# A nanobody against a YlxR domain protein

The surface this nanobody covers on its target, a YlxR domain-containing protein from Bacillota, comprises a β-strand, the loop following it and a neighbouring helical stretch.

Target sequence: MKKRKIPMRKCVGCQEMMPKKSLLRVVITPDDETHIDTTGKKSGRGSYVCYDEECLNKAMKNKGLEKSLKAKINKEMYETIDYSIKRYNLLNKGNNEI

Starting nanobody: QVQLVESGGGSVQAGGSLRLSCAASGSVSSIIFMAWFRQAPGKGREGVAVIGSSPYYADAVKGRFTISQDNAKNTLYLQMNSLKPEDTAMYYCAAVTTINLRTVKIKPSDYNYWGQGTQVTVSS

In silico complex, binder last:
């Protein structure tokens, strides 16, 4: 049986190391554009936050995404990130009250 | 991989209603936004509605169409009321797994998964 490595990344909200696939990836590309990337394939500097609204709130307060990406994250961008976290959680918890 | 299958198309008289459905399967947790597009014969594909942090609607359908989703069934809906002959088109479901945070995703080039389409025909 072949042993598998599980890539780990730090959540910029709670500062805990987590499996990479359990985290939302926000990436800044070489052309200075900021994306949500659920594929993991987008080239650029990545930052990670748990799919947890409390971790996003902590990252907003401590500017964790901005510091990690070296980019500004405005209110509209945070609203889109929050929507992505909420949608992910609804799909994985079976709750569909949207 | 994400698969999208539309249903609910058909023929109605002007003023009627239809409800389109789009069943998503595969890696559905990777989807960030879903949307409805349409293409009339001889025309380009145009955005109709996007479900996201706030729903977006094309001006031609505002007040008449409602986009919604059922996450437990991984299904996107388009409720179309007060239908007009100019709504006649093939309607497509689309999804995207990587988004630029600065832009609204209303162009066909912003979406990387597409269904086969369902025909809507509105007669006078």
């Amino acid at each position: 049986m072949k042993k598998r490595k599980i890539p780990m990344r730090k959540c910029v909200g709670c500062q805990e190391m987590m499996p990479k696939k359990s985290l939302l990836r926000v990436v800044i590309t070489p052309d200075d554009e900021t994306h949500i990337d659920t594929t993991g394939k987008k080239s650029g500097r990545g930052s990670y936050v748990c799919y947890d609204e409390e971790c996003l709130n902590k990252a907003m307060k401590n500017k964790g995404l901005e510091k990690s990406l070296k980019a500004k994250i405005n209110k509209e961008m945070y609203e889109t990130i929050d929507y992505s976290i909420k949608r992910y959680n609804l799909l994985n918890k079976g709750n569909n009250e949207i | 991989q994400v698969q999208l299958v539309e249903s609910g198309g058909g023929s109605v008289q002007a003023g009627g209603s239809l409800r389109l459905s789009c069943a998503a399967s595969g890696s559905v947790s990777s989807i960030i936004f879903m949307a409805w597009f349409r293409q009339a014969p001889g025309k380009g594909r145009e955005g109709v509605a996007v479900i996201g942090s706030s729903p977006y609607y094309a001006d031609a359908v505002k007040g008449r169409f409602t986009i919604s989703q059922d996450n437990a069934k991984n299904t996107l809906y388009l409720q179309m009321n007060s239908l007009k002959p100019e709504d006649t088109a093939m309607y497509y479901c689309a999804a995207v797994t990587t988004i630029n945070l600065r832009t609204v995703k209303i162009k066909p080039s912003d979406y990387n998964y597409w269904g086969q389409g369902t025909q809507v025909t509105v007669s006078s």

Numbering runs sequentially along each chain, not by an antibody scheme. All structures and binding effects here are inferred by computation rather than observed. Each variant is made from, and compared with, the incumbent, the best design so far. Mutations are always in the binder.

## 1. S53M

S53 in CDR2 rests against the target's Y83. Next to the incumbent, the S53M variant is predicted to bind worse. Methionine still meets Y83, but CDR1 loses hydrogen bonds to the target's R87 and N92, suggesting that the longer side chain shifts the binder.

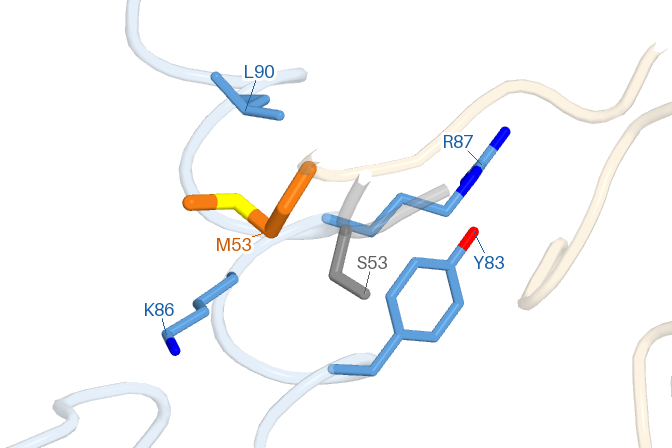
S53M near the target's Y83 and R87, with the old binder laid onto the new pose (old side chain gray, new orange, target residues blue). The close-ups each come from a single predicted structure, whose polar contacts are dashed; some don't hold up in repeat predictions, and the text doesn't count them.

## 2. S30Q, I31E, G52D

In CDR1, S30 and I31 make backbone hydrogen bonds to the target's T38 and R87 respectively, and I31 also leans on R87. G52 in CDR2 grazes Y83. The predicted interaction suffers greatly. No reliable pose emerges, so the cause is unclear.

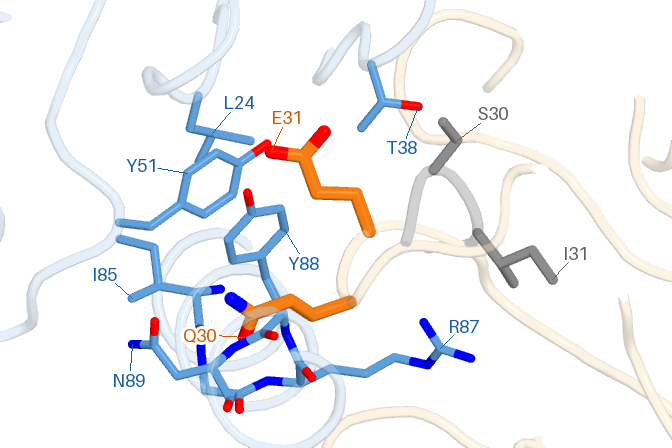
S30Q and I31E near the target's T38 and R87, with the variant laid onto the earlier design's pose.

## 3. S30H, I99T, N100S

S30 bonds to the target's T38. In CDR3, I99 pairs backbones with the target's I36 and rests against it, while N100 hydrogen-bonds to E33 and touches H35. These mutations weaken predicted binding. Histidine adds contact with T38, but the I36 packing and E33 bond disappear, as does the backbone bond from binder L101 to T34. Looser pairing along the strand may be responsible.

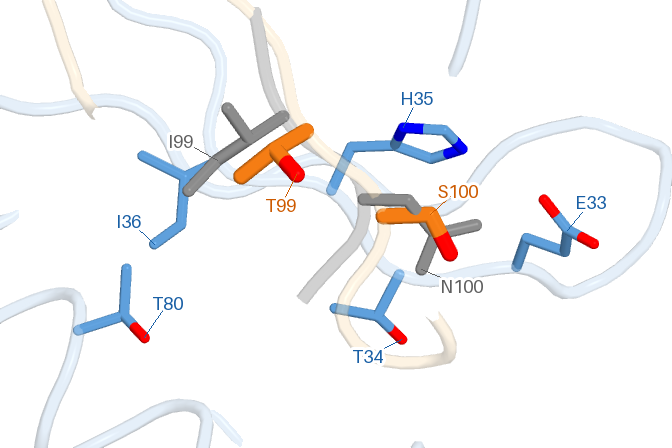
I99T and N100S beside the target's E33, H35 and I36.

## 4. T98I

T98 in CDR3 lies against the target's H35, D37 and K42, hydrogen-bonding to D37. The model indicates that T98I strengthens the interface, and it becomes the incumbent. Isoleucine gives up the hydrogen bond but keeps those neighbours and reaches T39, while framework Q69 gains a bond to Y83. Fuller nonpolar coverage apparently outweighs an exposed hydrogen bond, even among charged residues.

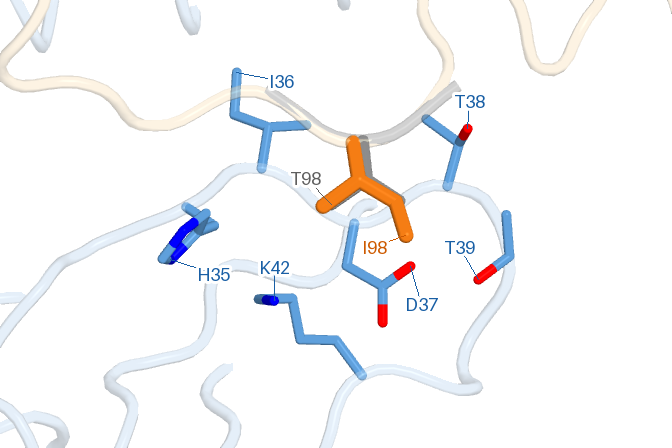
T98I among the target's H35, D37, T39 and K42.

## 5. V28P, T97N, I98D

V28 in CDR1 and T97 in CDR3 bond through their backbones to the target's R87 and T38 respectively, while I98 covers H35, D37, T39 and K42. This variant is expected to bind worse. The backbone bonds survive, and aspartate gains a salt bridge to K42 and a hydrogen bond to H35. However, it sits near the like-charged D37, and repulsion plus lost packing may outweigh the gains.

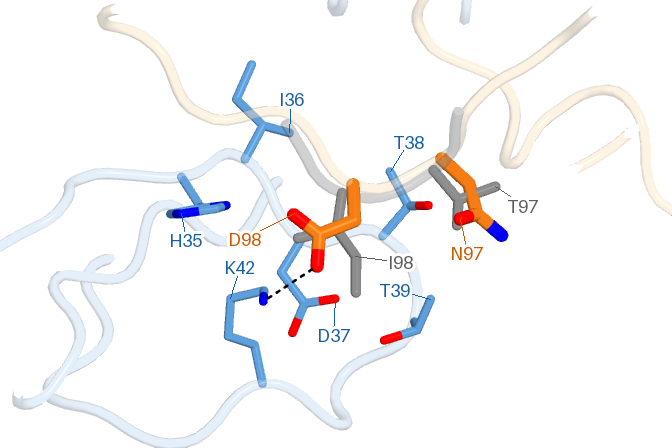
I98D and T97N near the target's D37, T38 and K42.

## 6. L101T

L101 in CDR3 pairs backbones with the target's T34 and nestles among T34, H35, I36, M77, T80 and I81. Against the incumbent, L101T is predicted to bind less well. Threonine retains only the M77 contact, and is probably too short and polar to fill this pocket between strand and helix.

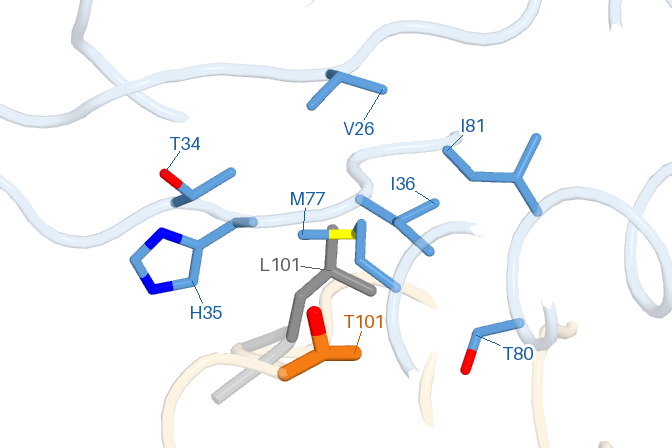
L101T with the target's T34, I36, M77 and I81.

## 7. I51M, I99L, L101R

I51 in CDR2 only brushes the target's Y83, I99 pairs with I36, and L101 fills the pocket. The computed interaction suffers severely, and no dependable pose is found. Burying arginine's charge in a largely nonpolar pocket is a plausible cause, though it is not tested alone.

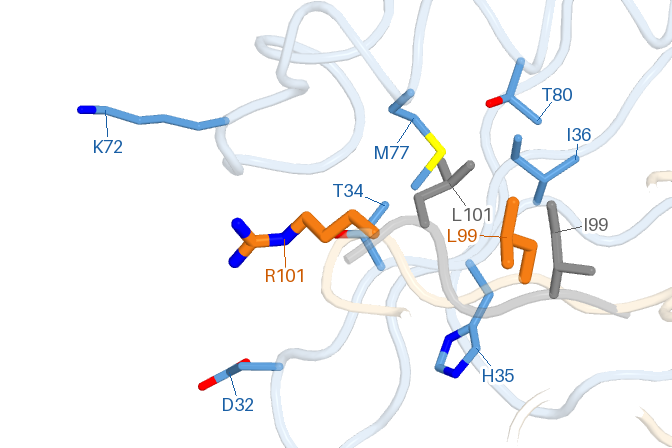
L101R and I99L near the target's T34, I36 and M77.

## 8. I31L, S53V, I98W

I31 holds the target's R87, S53 touches Y83, and I98 spans H35, D37, T39 and K42. Together these mutations sharply weaken predicted binding. Leucine scarcely reaches R87, and tryptophan loses H35 and T39. Valine adds T80, but binder Q69 loses its bond to Y83. Nonpolar bulk seems insufficient without a matching shape.

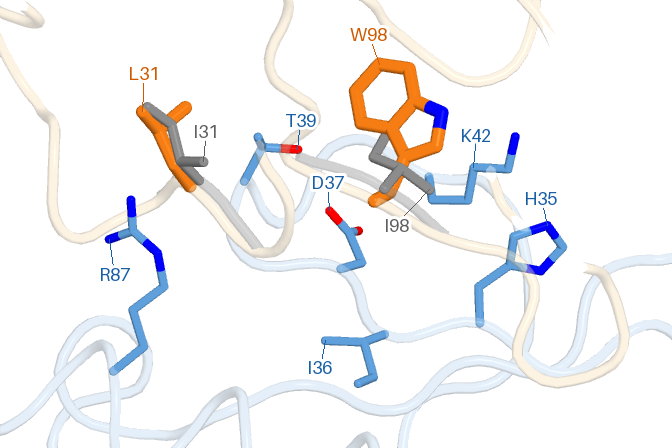
I98W and I31L with the target's D37, K42 and R87.

## 9. T97V, I98T, L101N

T97 bonds to the target's T38, I98 lies across D37 and its neighbours, and L101 occupies the pocket. The modelled interface is much weaker. Valine keeps the T38 bonds and adds T39, but threonine touches only D37. Asparagine hydrogen-bonds to T34 and meets M77 while leaving the rest of the pocket. Lost nonpolar packing at 98 and 101 is the likely cost.

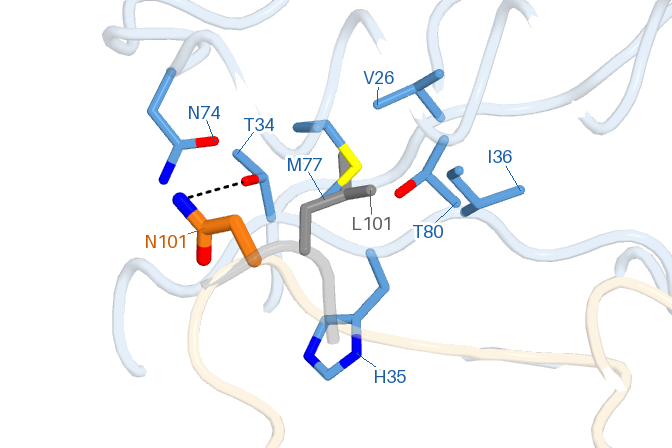
L101N near the target's T34, I36 and M77.

## 10. S30L, S53A, I99V

S30 bonds to the target's T38, S53 touches Y83, and I99 pairs with and leans on I36. This variant is predicted to bind better and becomes the incumbent. Leucine adds packing against T38, alanine keeps Y83, and valine preserves the backbone pairing but loses the I36 packing. The added cover on T38 may help, but the contacts do not clearly explain the gain.

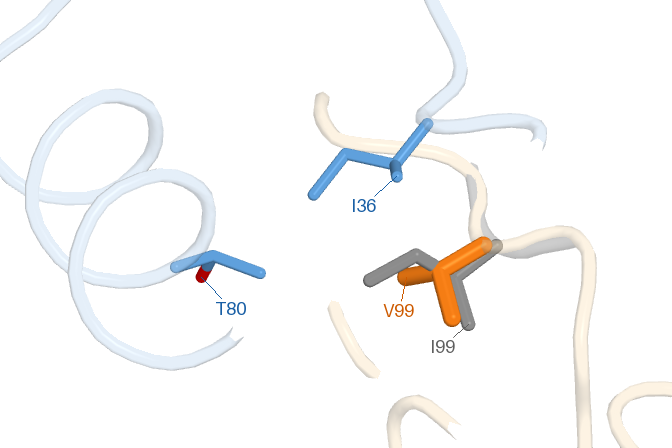
I99V beside the target's I36 and T80.

## 11. S29A, L30Y, T97D

In CDR1, S29 touches the target's Y88 and L91, and L30 lies against T38, to which T97 also bonds. Compared with the incumbent, the variant is expected to bind about equally well and is not retained. Tyrosine reaches Y88, aspartate touches T39, and the T38 bonds persist. Losses elsewhere, including L101's backbone bond to T34, may offset these gains.

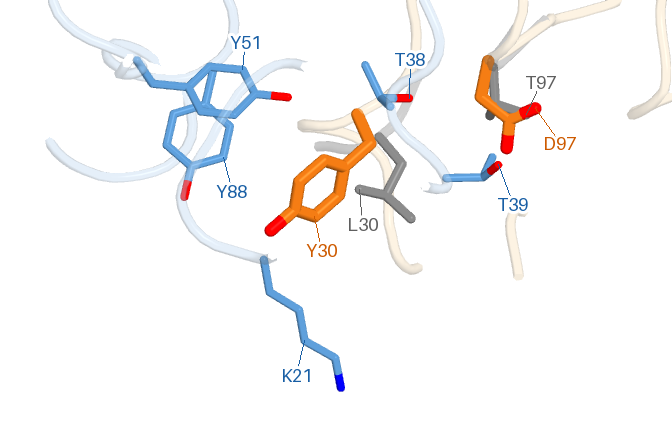
T97D and L30Y near the target's T38, T39 and Y88.

## 12. R102K

R102 in CDR3 forms a salt bridge with the target's E33. The predicted interaction is essentially unaffected, and arginine stays. Lysine rests against M77 instead of bridging to E33, suggesting that the salt bridge contributes little or is readily compensated.

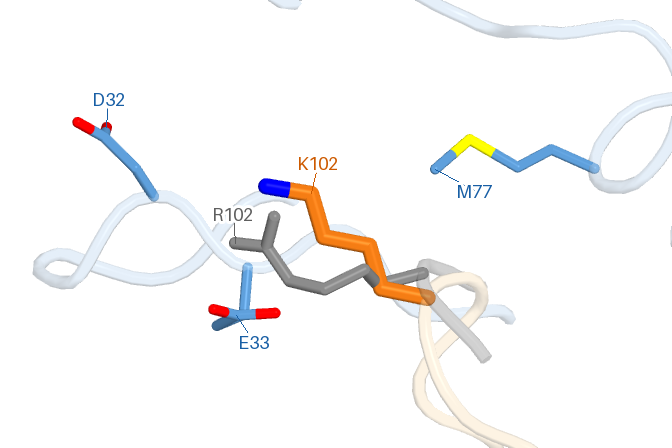
R102K near the target's E33 and M77.

## 13. L101W

L101 sits in the pocket lined by the target's I36, M77 and I81. L101W weakens predicted binding. Tryptophan touches only N74 and M77, and the backbone bond to T34 is lost. The ring is probably too large for the site, which seems to select for size as well as hydrophobicity.

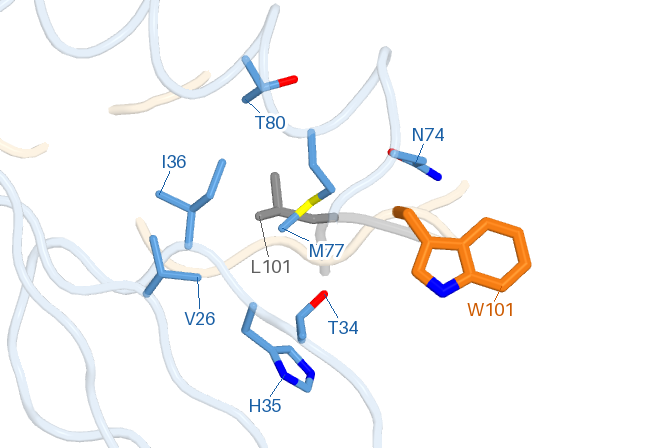
L101W with the target's T34, N74 and M77.

## 14. L30S, I31D, R102K

L30 and I31 hold the target's T38 and R87 respectively, and R102 bridges to E33. The model gives a far weaker interface, with no trustworthy pose. Since R102K alone is neutral, suspicion falls on CDR1. Variant 2 also has an acid at 31, though neither case isolates it.

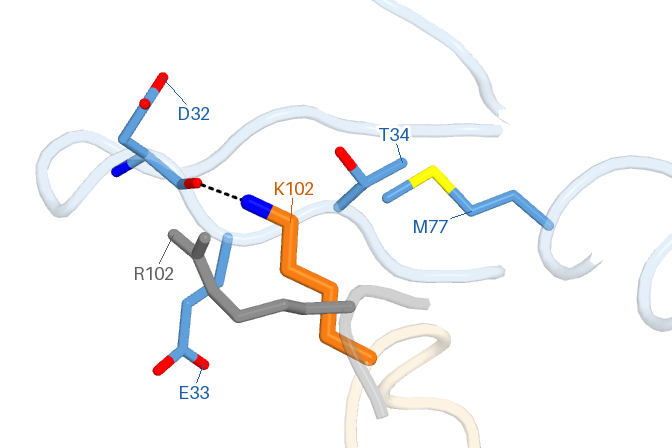
R102K near the target's D32, E33 and M77.

## 15. S29D, I31R, I32L

In CDR1, S29 touches the target's Y88 and L91, I31 holds R87, and I32 lies against I36 and T38. This variant is predicted to bind better and becomes the incumbent.

The loop's contacts rearrange. L32 moves against R87 and Y88, and both it and R31 make backbone bonds to R87. D29 takes over the T38 backbone bond from L30. Binder V28 trades its R87 bond for packing against Y88 and L91, and F33 reaches I36. Neither new charge forms a salt bridge, so the gain probably comes from a better-seated loop.

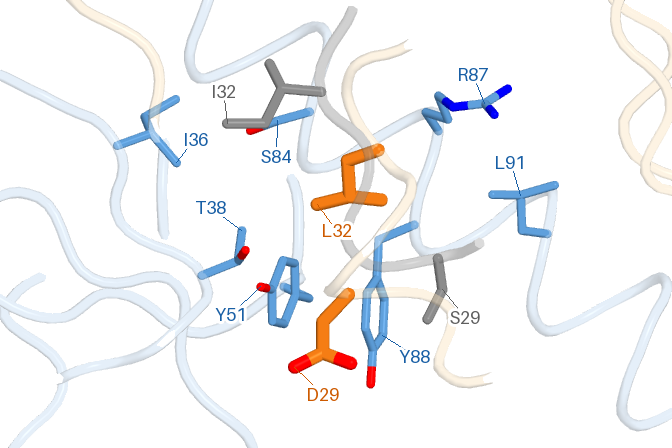
I32L and S29D near the target's T38, R87 and Y88.

## 16. D29A, L32I, T97V

D29 bonds to the target's T38 and touches Y88, L32 engages R87 and Y88, and T97 holds T38 and T39. Next to the incumbent, this variant is predicted to bind worse. Valine preserves threonine's contacts and isoleucine adds S84, but the backbone bonds from positions 29, 31 and 32 vanish. CDR1 has probably slipped from its seat.

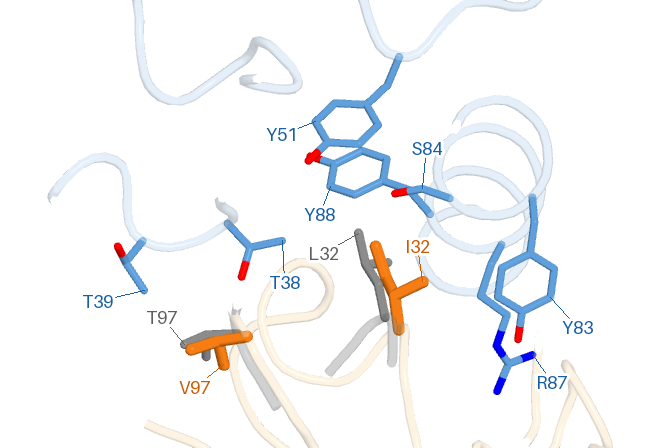
L32I and T97V near the target's T38, R87 and Y88.

## What the target wants

The best design is variant 15, carrying S29D, S30L, I31R, I32L, S53A, T98I and I99V. It is predicted to bind far better than the starting nanobody, with a confidently modelled interface.

Final sequence: QVQLVESGGGSVQAGGSLRLSCAASGSVDLRLFMAWFRQAPGKGREGVAVIGASPYYADAVKGRFTISQDNAKNTLYLQMNSLKPEDTAMYYCAAVTIVNLRTVKIKPSDYNYWGQGTQVTVSS

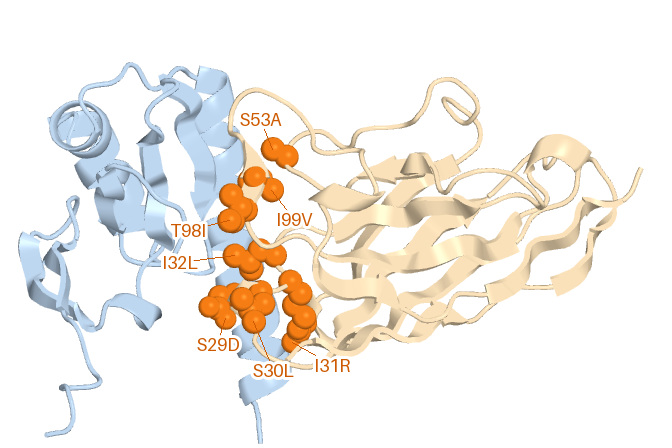
The final complex, with the target pale blue, the binder pale orange and side chains that differ from the start as orange spheres.

The predictions favor a CDR3 that pairs backbones with the target, with binder positions 97, 99 and 101 meeting T38, I36 and T34 respectively. They prefer leucine at 101, in the pocket by M77 and I81, and isoleucine at 98, across H35, D37 and K42. Valine serves at 99, N100 bonds to the target's E33, and 102 accepts arginine or lysine.

Along the helical stretch, they favor a CDR1 with backbone bonds to the target's T38 and R87 and nonpolar side chains against Y88 and L91. D29, R31 and L32 achieve this as a set, supported by V28 and F33. Position 53 appears to suit a small residue, while framework Q69 and N71 hydrogen-bond to R87.

The predictions argue against polar or oversized residues at 101 and methionine at 53. Less certainly, since these changes come only in combinations, they disfavor acids at 31 and aspartate or tryptophan at 98.